# Nanobody substitutions against the TIR-like domain of Thoeris ThsB

The surface covered by this nanobody combined a loop near the target's N terminus with parts of several helices. It offered hydrophobic patches of leucine, isoleucine, valine and tryptophan, interspersed with acidic and basic side chains. The target was a Thoeris ThsB TIR-like domain-containing protein from Gammaproteobacteria.

Target sequence: MNIFISYTLRDEMITVDHLKFISEVVSDYGKPFVDIIDNDAKDKQKFVIKQLDNSDLVVLLNTDSVSKSKWVRLEIDRANKNNTPVISIPLNGNQSINLNYINKYLRAELKKANKAFKSDSQRLPFSLRSKYRQALLTP

Starting nanobody: QLQLVESGGGLVQAGGSMRLSCAASGSISGYLMGWHRQAPGKQRELVAAIFSGKIYYDDSVKGRFTISRDNTKNTVYLQMNSLKVEDTAVYYCARTIDVDGRGGFYWGQGTQVTVSS

The two are predicted to dock like this:
């Protein structure tokens, strides 16, 4: 399962330490992609889009500045167009980031998504992993 | 395209100190700046980063390395103290392509740091 992490550093709530922690948690359930950690391609924007289009799941770190980020908007709009599921971790507010909360929330959601992904993969070839395509194939 | 030019690398004895500099051809203000390193046969790893008022260090260098920036000179520094043989690598300066800490990195060509026992 390829898992894309959507985030912004704009509001300074998410740090590189937080992103490395989240990537480690995600690695127990699939292959994480975090732009600032994993993107070393020559054409950086094309690489992000390619990773997103190949993702089975998007995890959104939903902080206050998410609505103002062009990157997050592009990623979520693209995921919705592709019918890629989006898990939104609620991180709004005036409080500092709580890693115990993120760990607990993220593991609970990833366990559910991993079970759903295995069921879909058994029904369809890997190239037809979109839930939209699966809906079109059902009578 | 942004250009990043690293300098200050070379040969140093274990326990020694070295300062790396990275001159950017454009503004670094508002971007995340980082130092990565790549030892022979290993993947490139993020060693230190600075974004706004937040600094990151990899656990292997905490307390020994200090990242800093001078926005008026478009320059980033890495002060490396108490150097170990394990710090031997090519060190790359990097800037995020966009504000928000997004878009991946522009990379410098790298500077070799060799720590001898």
């Amino acid at each position: 399962m390829n898992i894309f992490i959507s985030y912004t550093l704009r509001d300074e709530m998410i740090t590189v330490d937080h992103l490395k922690f989240i990537s480690e948690v995600v690695s127990d359930y699939g292959k994480p992609f975090v732009d600032i950690i994993d993107n070393d391609a020559k054409d950086k924007q094309k690489f992000v889009i390619k990773q997103l289009d190949n993702s089975d799941l998007v995890v959104l770190l939903n902080t206050d500045s998410v609505s103002k980020s062009k990157w997050v908007r592009l990623e979520i709009d693209r995921a919705n167009k592709n019918n890629t599921p989006v898990i939104s971790i609620p991180l709004n507010g005036n409080q500092s980031i709580n890693l115990n909360y993120i760990n607990k929330y993220l593991r609970a959601e990833l366990k559910k998504a991993n079970k759903a992904f295995k069921s879909d993969s058994q029904r369809l070839p890997f190239s037809l992993r979109s839930k939209y395509r699966q809906a079109l194939l059902t009578p | 395209q942004l250009q990043l030019v690293e300098s200050g690398g070379g040969l140093v004895q274990a326990g020694g100190s070295m300062r790396l500099s990275c001159a950017a051809s454009g503004s670094i203000s508002g971007y995340l700046m980082g130092w990565h390193r790549q030892a022979p046969g290993k993947q490139r790893e993020l060693v230190a980063a600075i974004f706004s008022g937040k600094i990151y260090y990899d656990d292997s260098v905490k307390g020994r390395f200090t990242i800093s920036r001078d926005n008026t000179k478009n320059t980033v520094y890495l002060q490396m103290n108490s150097l170990k043989v394990e710090d031997t690598a090519v060190y790359y300066c990097a800037r995020t392509i966009d504000v928000d800490g997004r878009g991946g990195f522009y990379w410098g060509q790298g500077t070799q740091v060799t720590v001898s026992s």

The structures and binding effects described here were inferred by computation, and none was measured. Each round compared a variant with the parent, meaning the best design up to that point. Substitutions were always in the binder, and numbering runs sequentially along each chain rather than following an antibody scheme.

## Round 1: Gly101 to Val and Arg102 to Trp

In CDR3, Gly101 grazed target Tyr7, Leu9 and Ile36. Its neighbour Arg102 formed salt bridges with target Asp35 and Glu75, hydrogen-bonded to the Tyr7 backbone, and lay against Tyr7, Asp35 and Trp71.

Computed binding went down, and the variant could not be placed reliably. Losing the positive charge was a plausible cause, although the two substitutions were not separated.

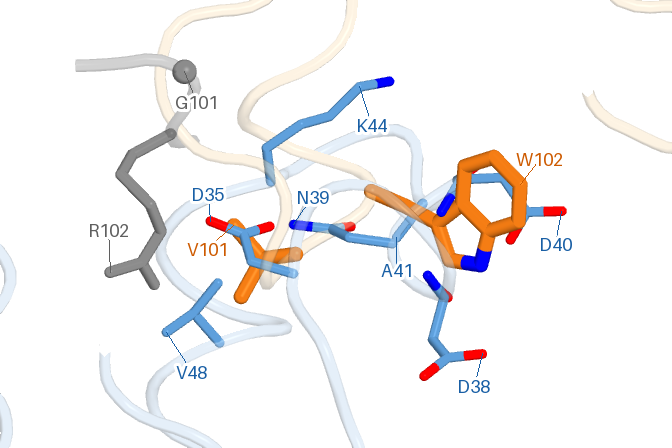
Gly101 to Val and Arg102 to Trp are overlaid on the parent's pose, with old side chains gray, new ones orange, and target residues, including Asp35 and Lys44, blue. These views use one predicted model apiece and draw its polar contacts as dashes; the text follows the consensus of the predictions, so the two can differ.

## Round 2: Leu32 to Phe and Ser52 to Gly

Leu32 in CDR1 rested against target Ile36, while Ser52 in CDR2 hydrogen-bonded to target Glu12.

The pair gave a predicted loss, with no dependable model of the complex. Either the missing hydroxyl or the bulkier ring could have been responsible.

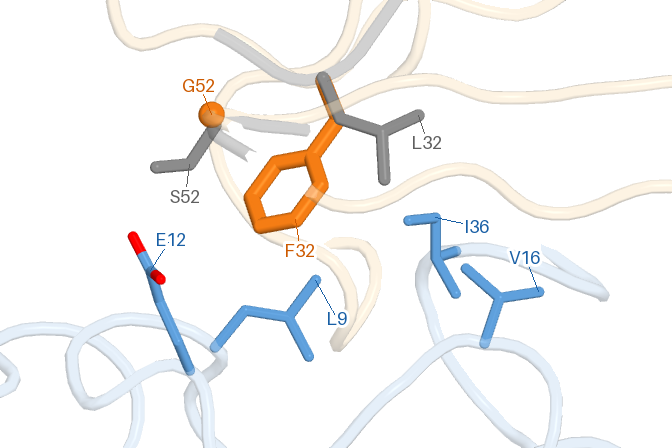
Leu32 to Phe and Ser52 to Gly appear on the parent's pose with target Glu12 and Ile36.

## Round 3: Arg102 to Asn

This substitution changed only the arginine that bridged target Asp35 and Glu75.

A predicted loss followed, and the binder's placement became uncertain. Short, neutral asparagine probably could not replace a long, positively charged side chain between acidic groups.

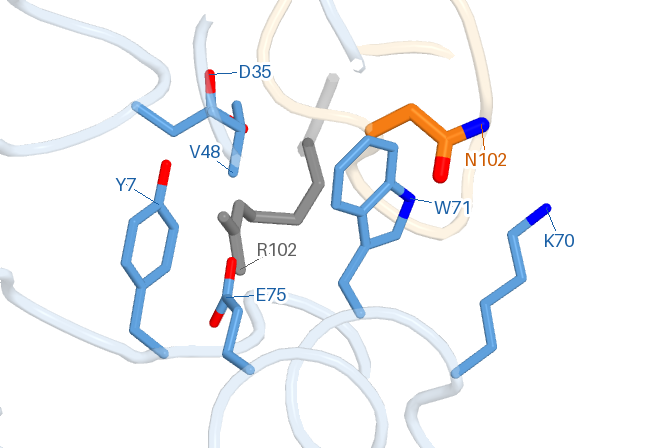
Arg102 to Asn is superimposed on the parent's pose among target Asp35, Trp71 and Glu75.

## Round 4: Leu32 to Ile

The leucine touching target Ile36 was exchanged for its isomer.

Computed binding fell, and no clear bound arrangement emerged. Isoleucine is similarly hydrophobic but branches nearer the backbone, suggesting that shape mattered here.

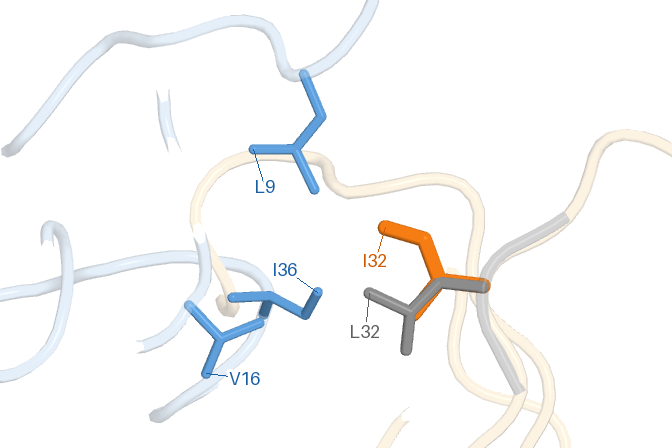
Leu32 to Ile is drawn on the parent's pose beside target Leu9, Val16 and Ile36.

## Round 5: Leu32 to Phe

Phenylalanine replaced the leucine next to target Ile36, this time with binder Ser52 intact.

The result was a predicted loss, without a trustworthy pose. The flat ring probably fitted less well than leucine. Since it was unfavourable alone, round 2 could not establish the effect of Ser52 to Gly.

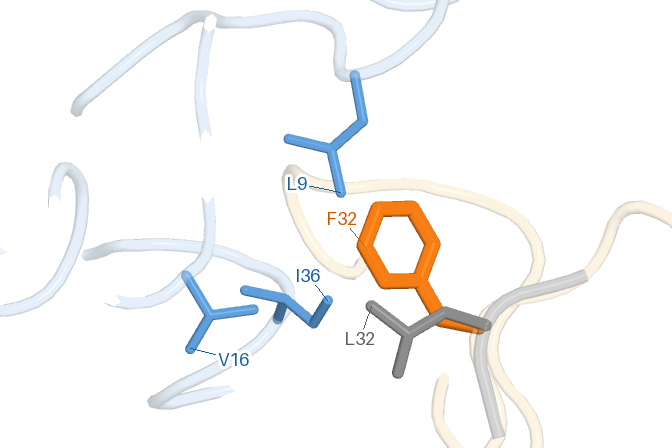
Leu32 to Phe is overlaid on the parent's pose near target Leu9, Val16 and Ile36.

## Round 6: Asp98 to Gly and Arg102 to Phe

Asp98 in CDR3 formed a salt bridge with target Lys70 and both touched and hydrogen-bonded to Trp71. Binder Arg102 paired with target Asp35 and Glu75.

Together the substitutions lowered computed binding and left the complex unresolved. Removing complementary charges was the likely reason, though the share owed to Asp98 was unknown.

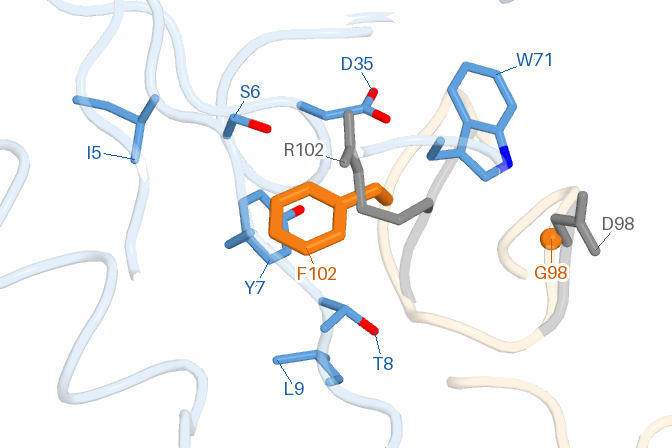
Asp98 to Gly and Arg102 to Phe appear on the parent's pose with target Tyr7, Asp35 and Trp71.

## Round 7: Val99 to Pro

In the parent, still the starting design, Val99 of CDR3 made no consistent contact with the target.

Proline brought a large predicted gain, and this variant became the parent. Pro99 only brushed target Leu9 and Arg10, but binder Asp100 gained a hydrogen bond to target Thr8 and contact with Trp71. Binder Asp98 lost its salt bridge to target Lys70. Proline restricts backbone rotation, so it may have held the loop in a shape that positioned its neighbours well.

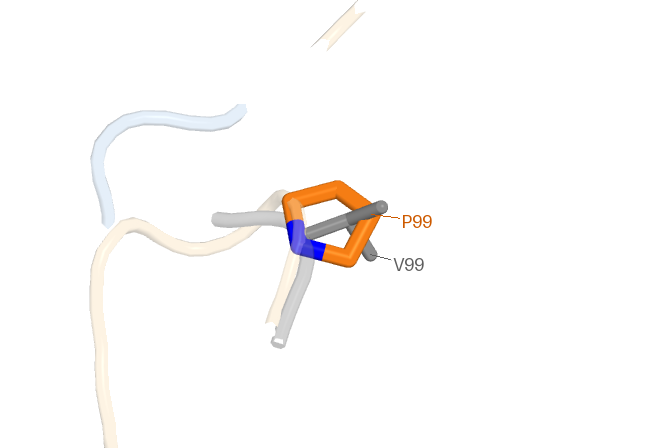
Val99 to Pro is shown with no target residue near enough to be drawn.

## Round 8: Gly103 to Met

Gly103 in CDR3 hydrogen-bonded through its backbone to target Asp35.

With methionine, computed binding went down. The hydrogen bond remained, and the side chain reached target Gln45, Val48 and Trp71. These added contacts did not explain the loss, though crowding or the cost of ordering a flexible chain might have contributed.

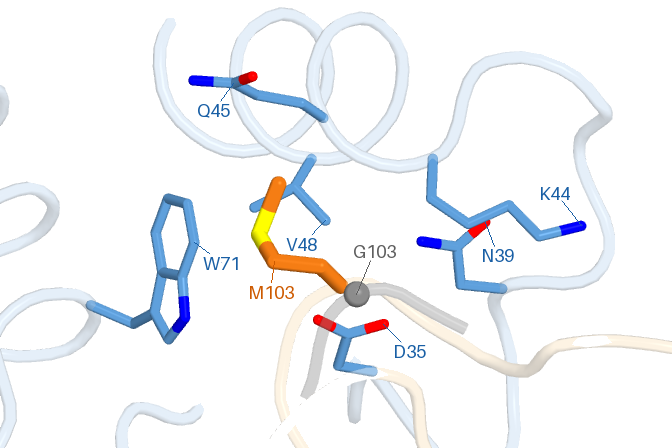
Gly103 to Met is shown among target Asp35, Gln45, Val48 and Trp71.

## Round 9: Tyr56 to Trp

Tyr56 in CDR2 lay against Val16 and Lys20 on a target helix.

The larger ring produced a predicted loss. Trp56 kept those contacts and added packing and a hydrogen bond with target Asp17. Elsewhere, binder Asp98 lost its hydrogen bond to target Trp71 while gaining packing there and a salt bridge to Arg10. This mixed picture offered no clear explanation.

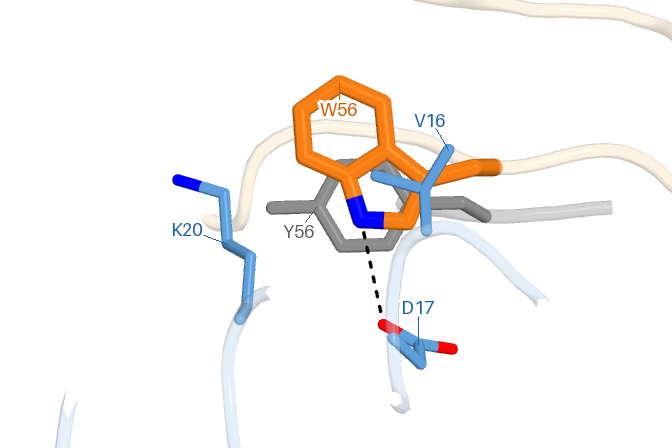
Tyr56 to Trp appears beside target Val16, Asp17 and Lys20.

## Round 10: Gly101 to Phe

In this parent, the backbone of Gly101 hydrogen-bonded to target Tyr7.

Computed binding dropped sharply, and no reliable pose was found. The loop may have needed glycine's small size or unusual backbone freedom, which would also fit the valine-containing variant of round 1.

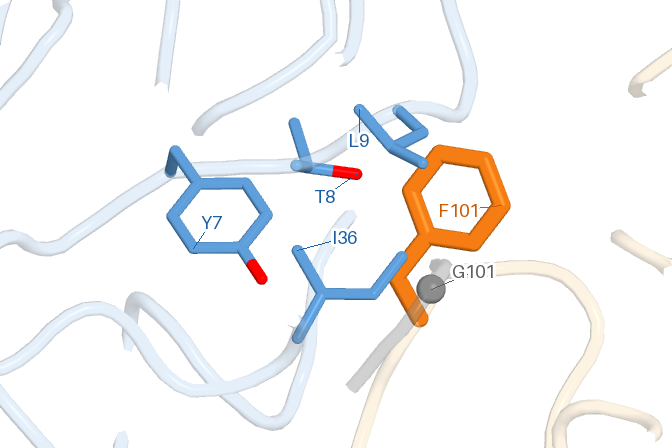
Gly101 to Phe is superimposed on the parent's pose near target Tyr7, Thr8, Leu9 and Ile36.

## Round 11: Gly103 to Pro

Proline replaced the glycine whose backbone bonded to target Asp35.

Computed binding went up, and Pro103 joined Pro99 in the parent. The ring nestled against target Lys44, Gln45 and Trp71. Position 103 lost its hydrogen bond, but binder Gly104 gained one to target Asp35. Binder Leu46 and Pro99 also packed against target Val16 and Arg10, respectively. A compact ring probably supplied packing while steadying the loop.

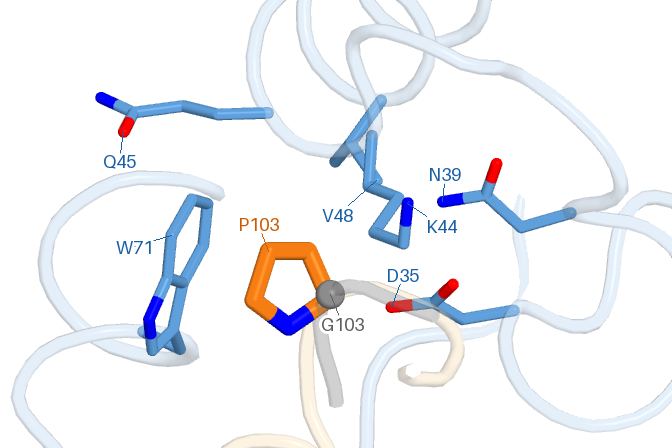
Gly103 to Pro is shown with target Asp35, Lys44, Gln45 and Trp71.

## Round 12: Lys54 to Ile

Lys54 in CDR2 hydrogen-bonded to the backbone of target Glu12 and leaned on Thr15.

The predicted loss was large, and the variant's contacts could not be assigned with confidence. Isoleucine lacks lysine's reach and amino group, so it probably could not maintain that link.

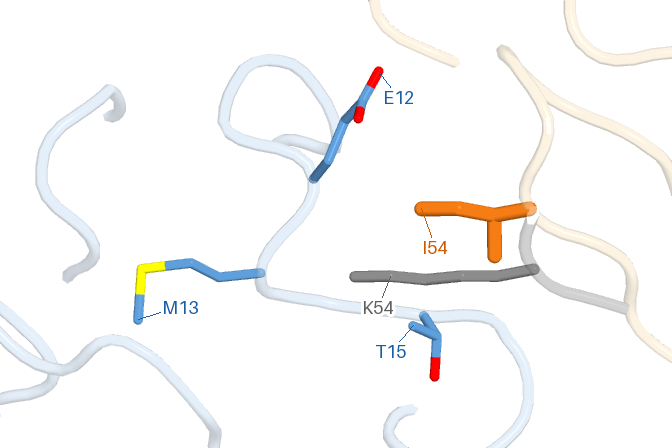
Lys54 to Ile appears near target Glu12, Met13 and Thr15.

## Round 13: Phe51 to Leu and Ile97 to Pro

Phe51 in CDR2 contacted target Leu9 and Glu12, while Ile97 in CDR3 touched target Lys44.

The combination yielded a predicted gain, and both substitutions were carried forward. Leu51 kept the same partners, and binder Leu32 now reached target Leu9. Pro97 had no persistent contact, while binder Ser52 lost packing with target Glu12 and binder Phe105 lost a backbone hydrogen bond to target Lys44. A better fit around Leu9 or a stiffer CDR3 might have helped, but neither substitution was tested alone.

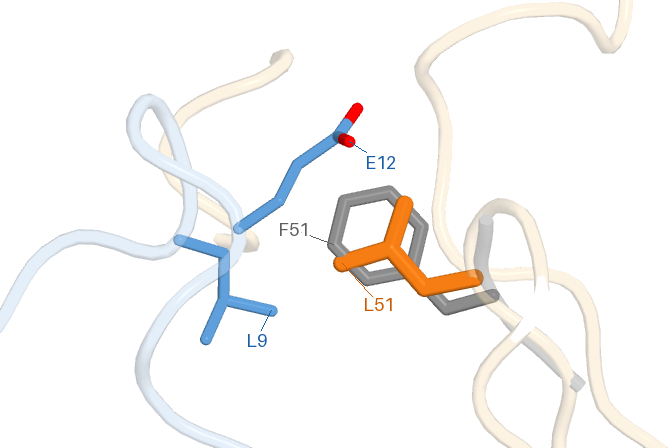
Phe51 to Leu is shown beside target Leu9 and Glu12.

## Round 14: Leu32 to Trp

Leu32 now sat against both Leu9 and Ile36 of the target.

Tryptophan sent computed binding steeply down. It kept those contacts and reached target Val16, but binder Leu51 lost contact with target Leu9, and framework Arg44 lost its salt bridge to target Asp40. The bulky ring may have shifted the surrounding interface, again suggesting a preference for leucine's shape.

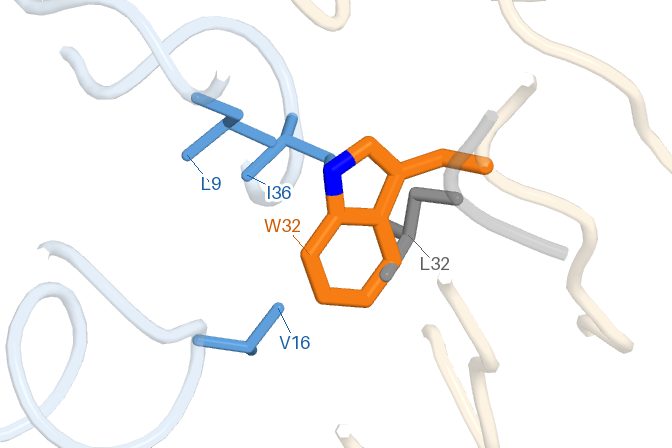
Leu32 to Trp is drawn among target Leu9, Val16 and Ile36.

## Round 15: Ser52 to Val

Ser52 supplied a hydrogen bond to target Glu12.

Valine led to a predicted loss. It only skimmed Glu12, and binder Leu32 and Pro99 lost their packing against target Leu9 and Arg10, respectively. A small hydroxyl-bearing side chain probably suited the acidic partner better than a branched hydrocarbon.

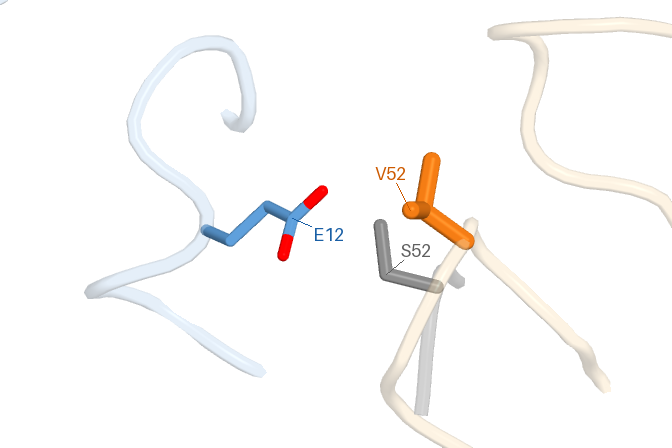
Ser52 to Val appears next to target Glu12.

## Round 16: Pro103 to Phe

The ring of Pro103 met target Lys44, Gln45 and Trp71.

A large predicted loss resulted. Phe103 retained those partners, added target Val48 and restored the backbone hydrogen bond to Asp35, so its contacts did not account for the outcome. As with methionine, accommodating a larger side chain may have strained the loop.

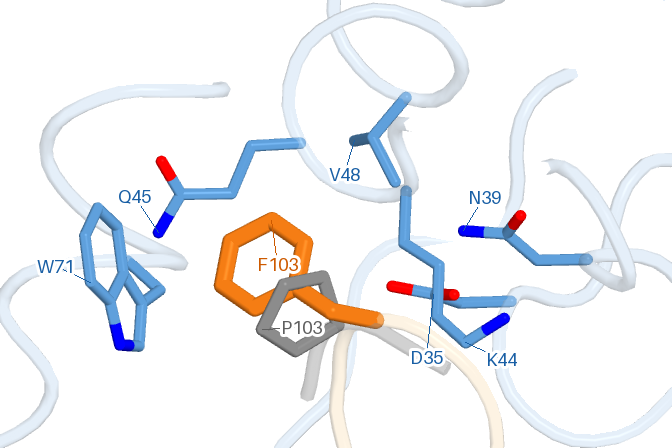
Pro103 to Phe is shown with target Lys44, Gln45, Val48 and Trp71.

## Round 17: Pro103 to Gly

The proline against target Lys44, Gln45 and Trp71 was returned to glycine.

Computed binding declined. Gly103 recovered its backbone hydrogen bond to target Asp35 but gave up the ring's packing. In agreement with round 11, proline's packing and rigidity seemed to outweigh that bond.

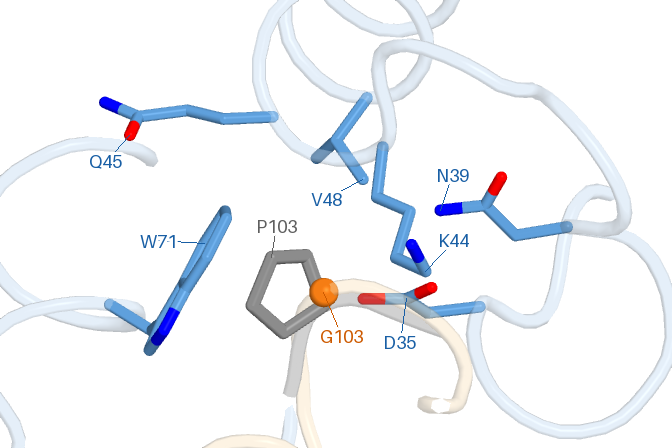
Pro103 to Gly is drawn beside target Asp35, Lys44, Gln45 and Trp71.

## The best design and what the target favoured

The round 13 variant ranked best overall, with a large predicted gain over the start. It carried Phe51 to Leu, Ile97 to Pro, Val99 to Pro and Gly103 to Pro, and its interface was modelled with confidence.

Final nanobody: QLQLVESGGGLVQAGGSMRLSCAASGSISGYLMGWHRQAPGKQRELVAAILSGKIYYDDSVKGRFTISRDNTKNTVYLQMNSLKVEDTAVYYCARTPDPDGRPGFYWGQGTQVTVSS

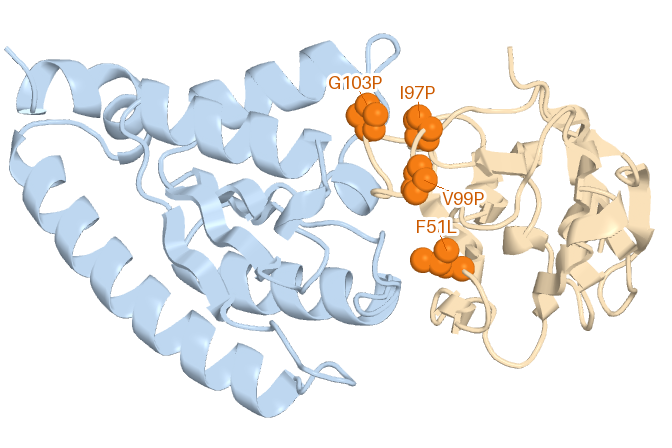
The whole final complex is shown with the target pale blue, the binder pale orange, and side chains that differ from the start as orange spheres.

The predictions favoured a CDR3 with charges complementary to the target's. Binder Arg102 paired with target Asp35 and Glu75, binder Asp100 with target Arg10, and binder Asp98 with target Lys70. Around these, the preferred residues were those that shape a backbone: proline at 99 and 103, and glycine at 101. Pro97 was supported only in combination with Leu51.

Outside CDR3, the predictions favoured leucine at binder position 32, against target Leu9 and Ile36. They also preferred the hydrogen-bond donors Ser52 and Lys54 facing target Glu12, and tyrosine over tryptophan at 56 against the target helix.

The changes to avoid were removing the charge at 102, putting hydrophobic side chains at 52 or 54, altering leucine's shape at 32, and placing bulky residues at 101 or 103. Larger side chains often touched more of the target while computed binding went down, so the predictions favoured a compact fit that preserved the polar pairings.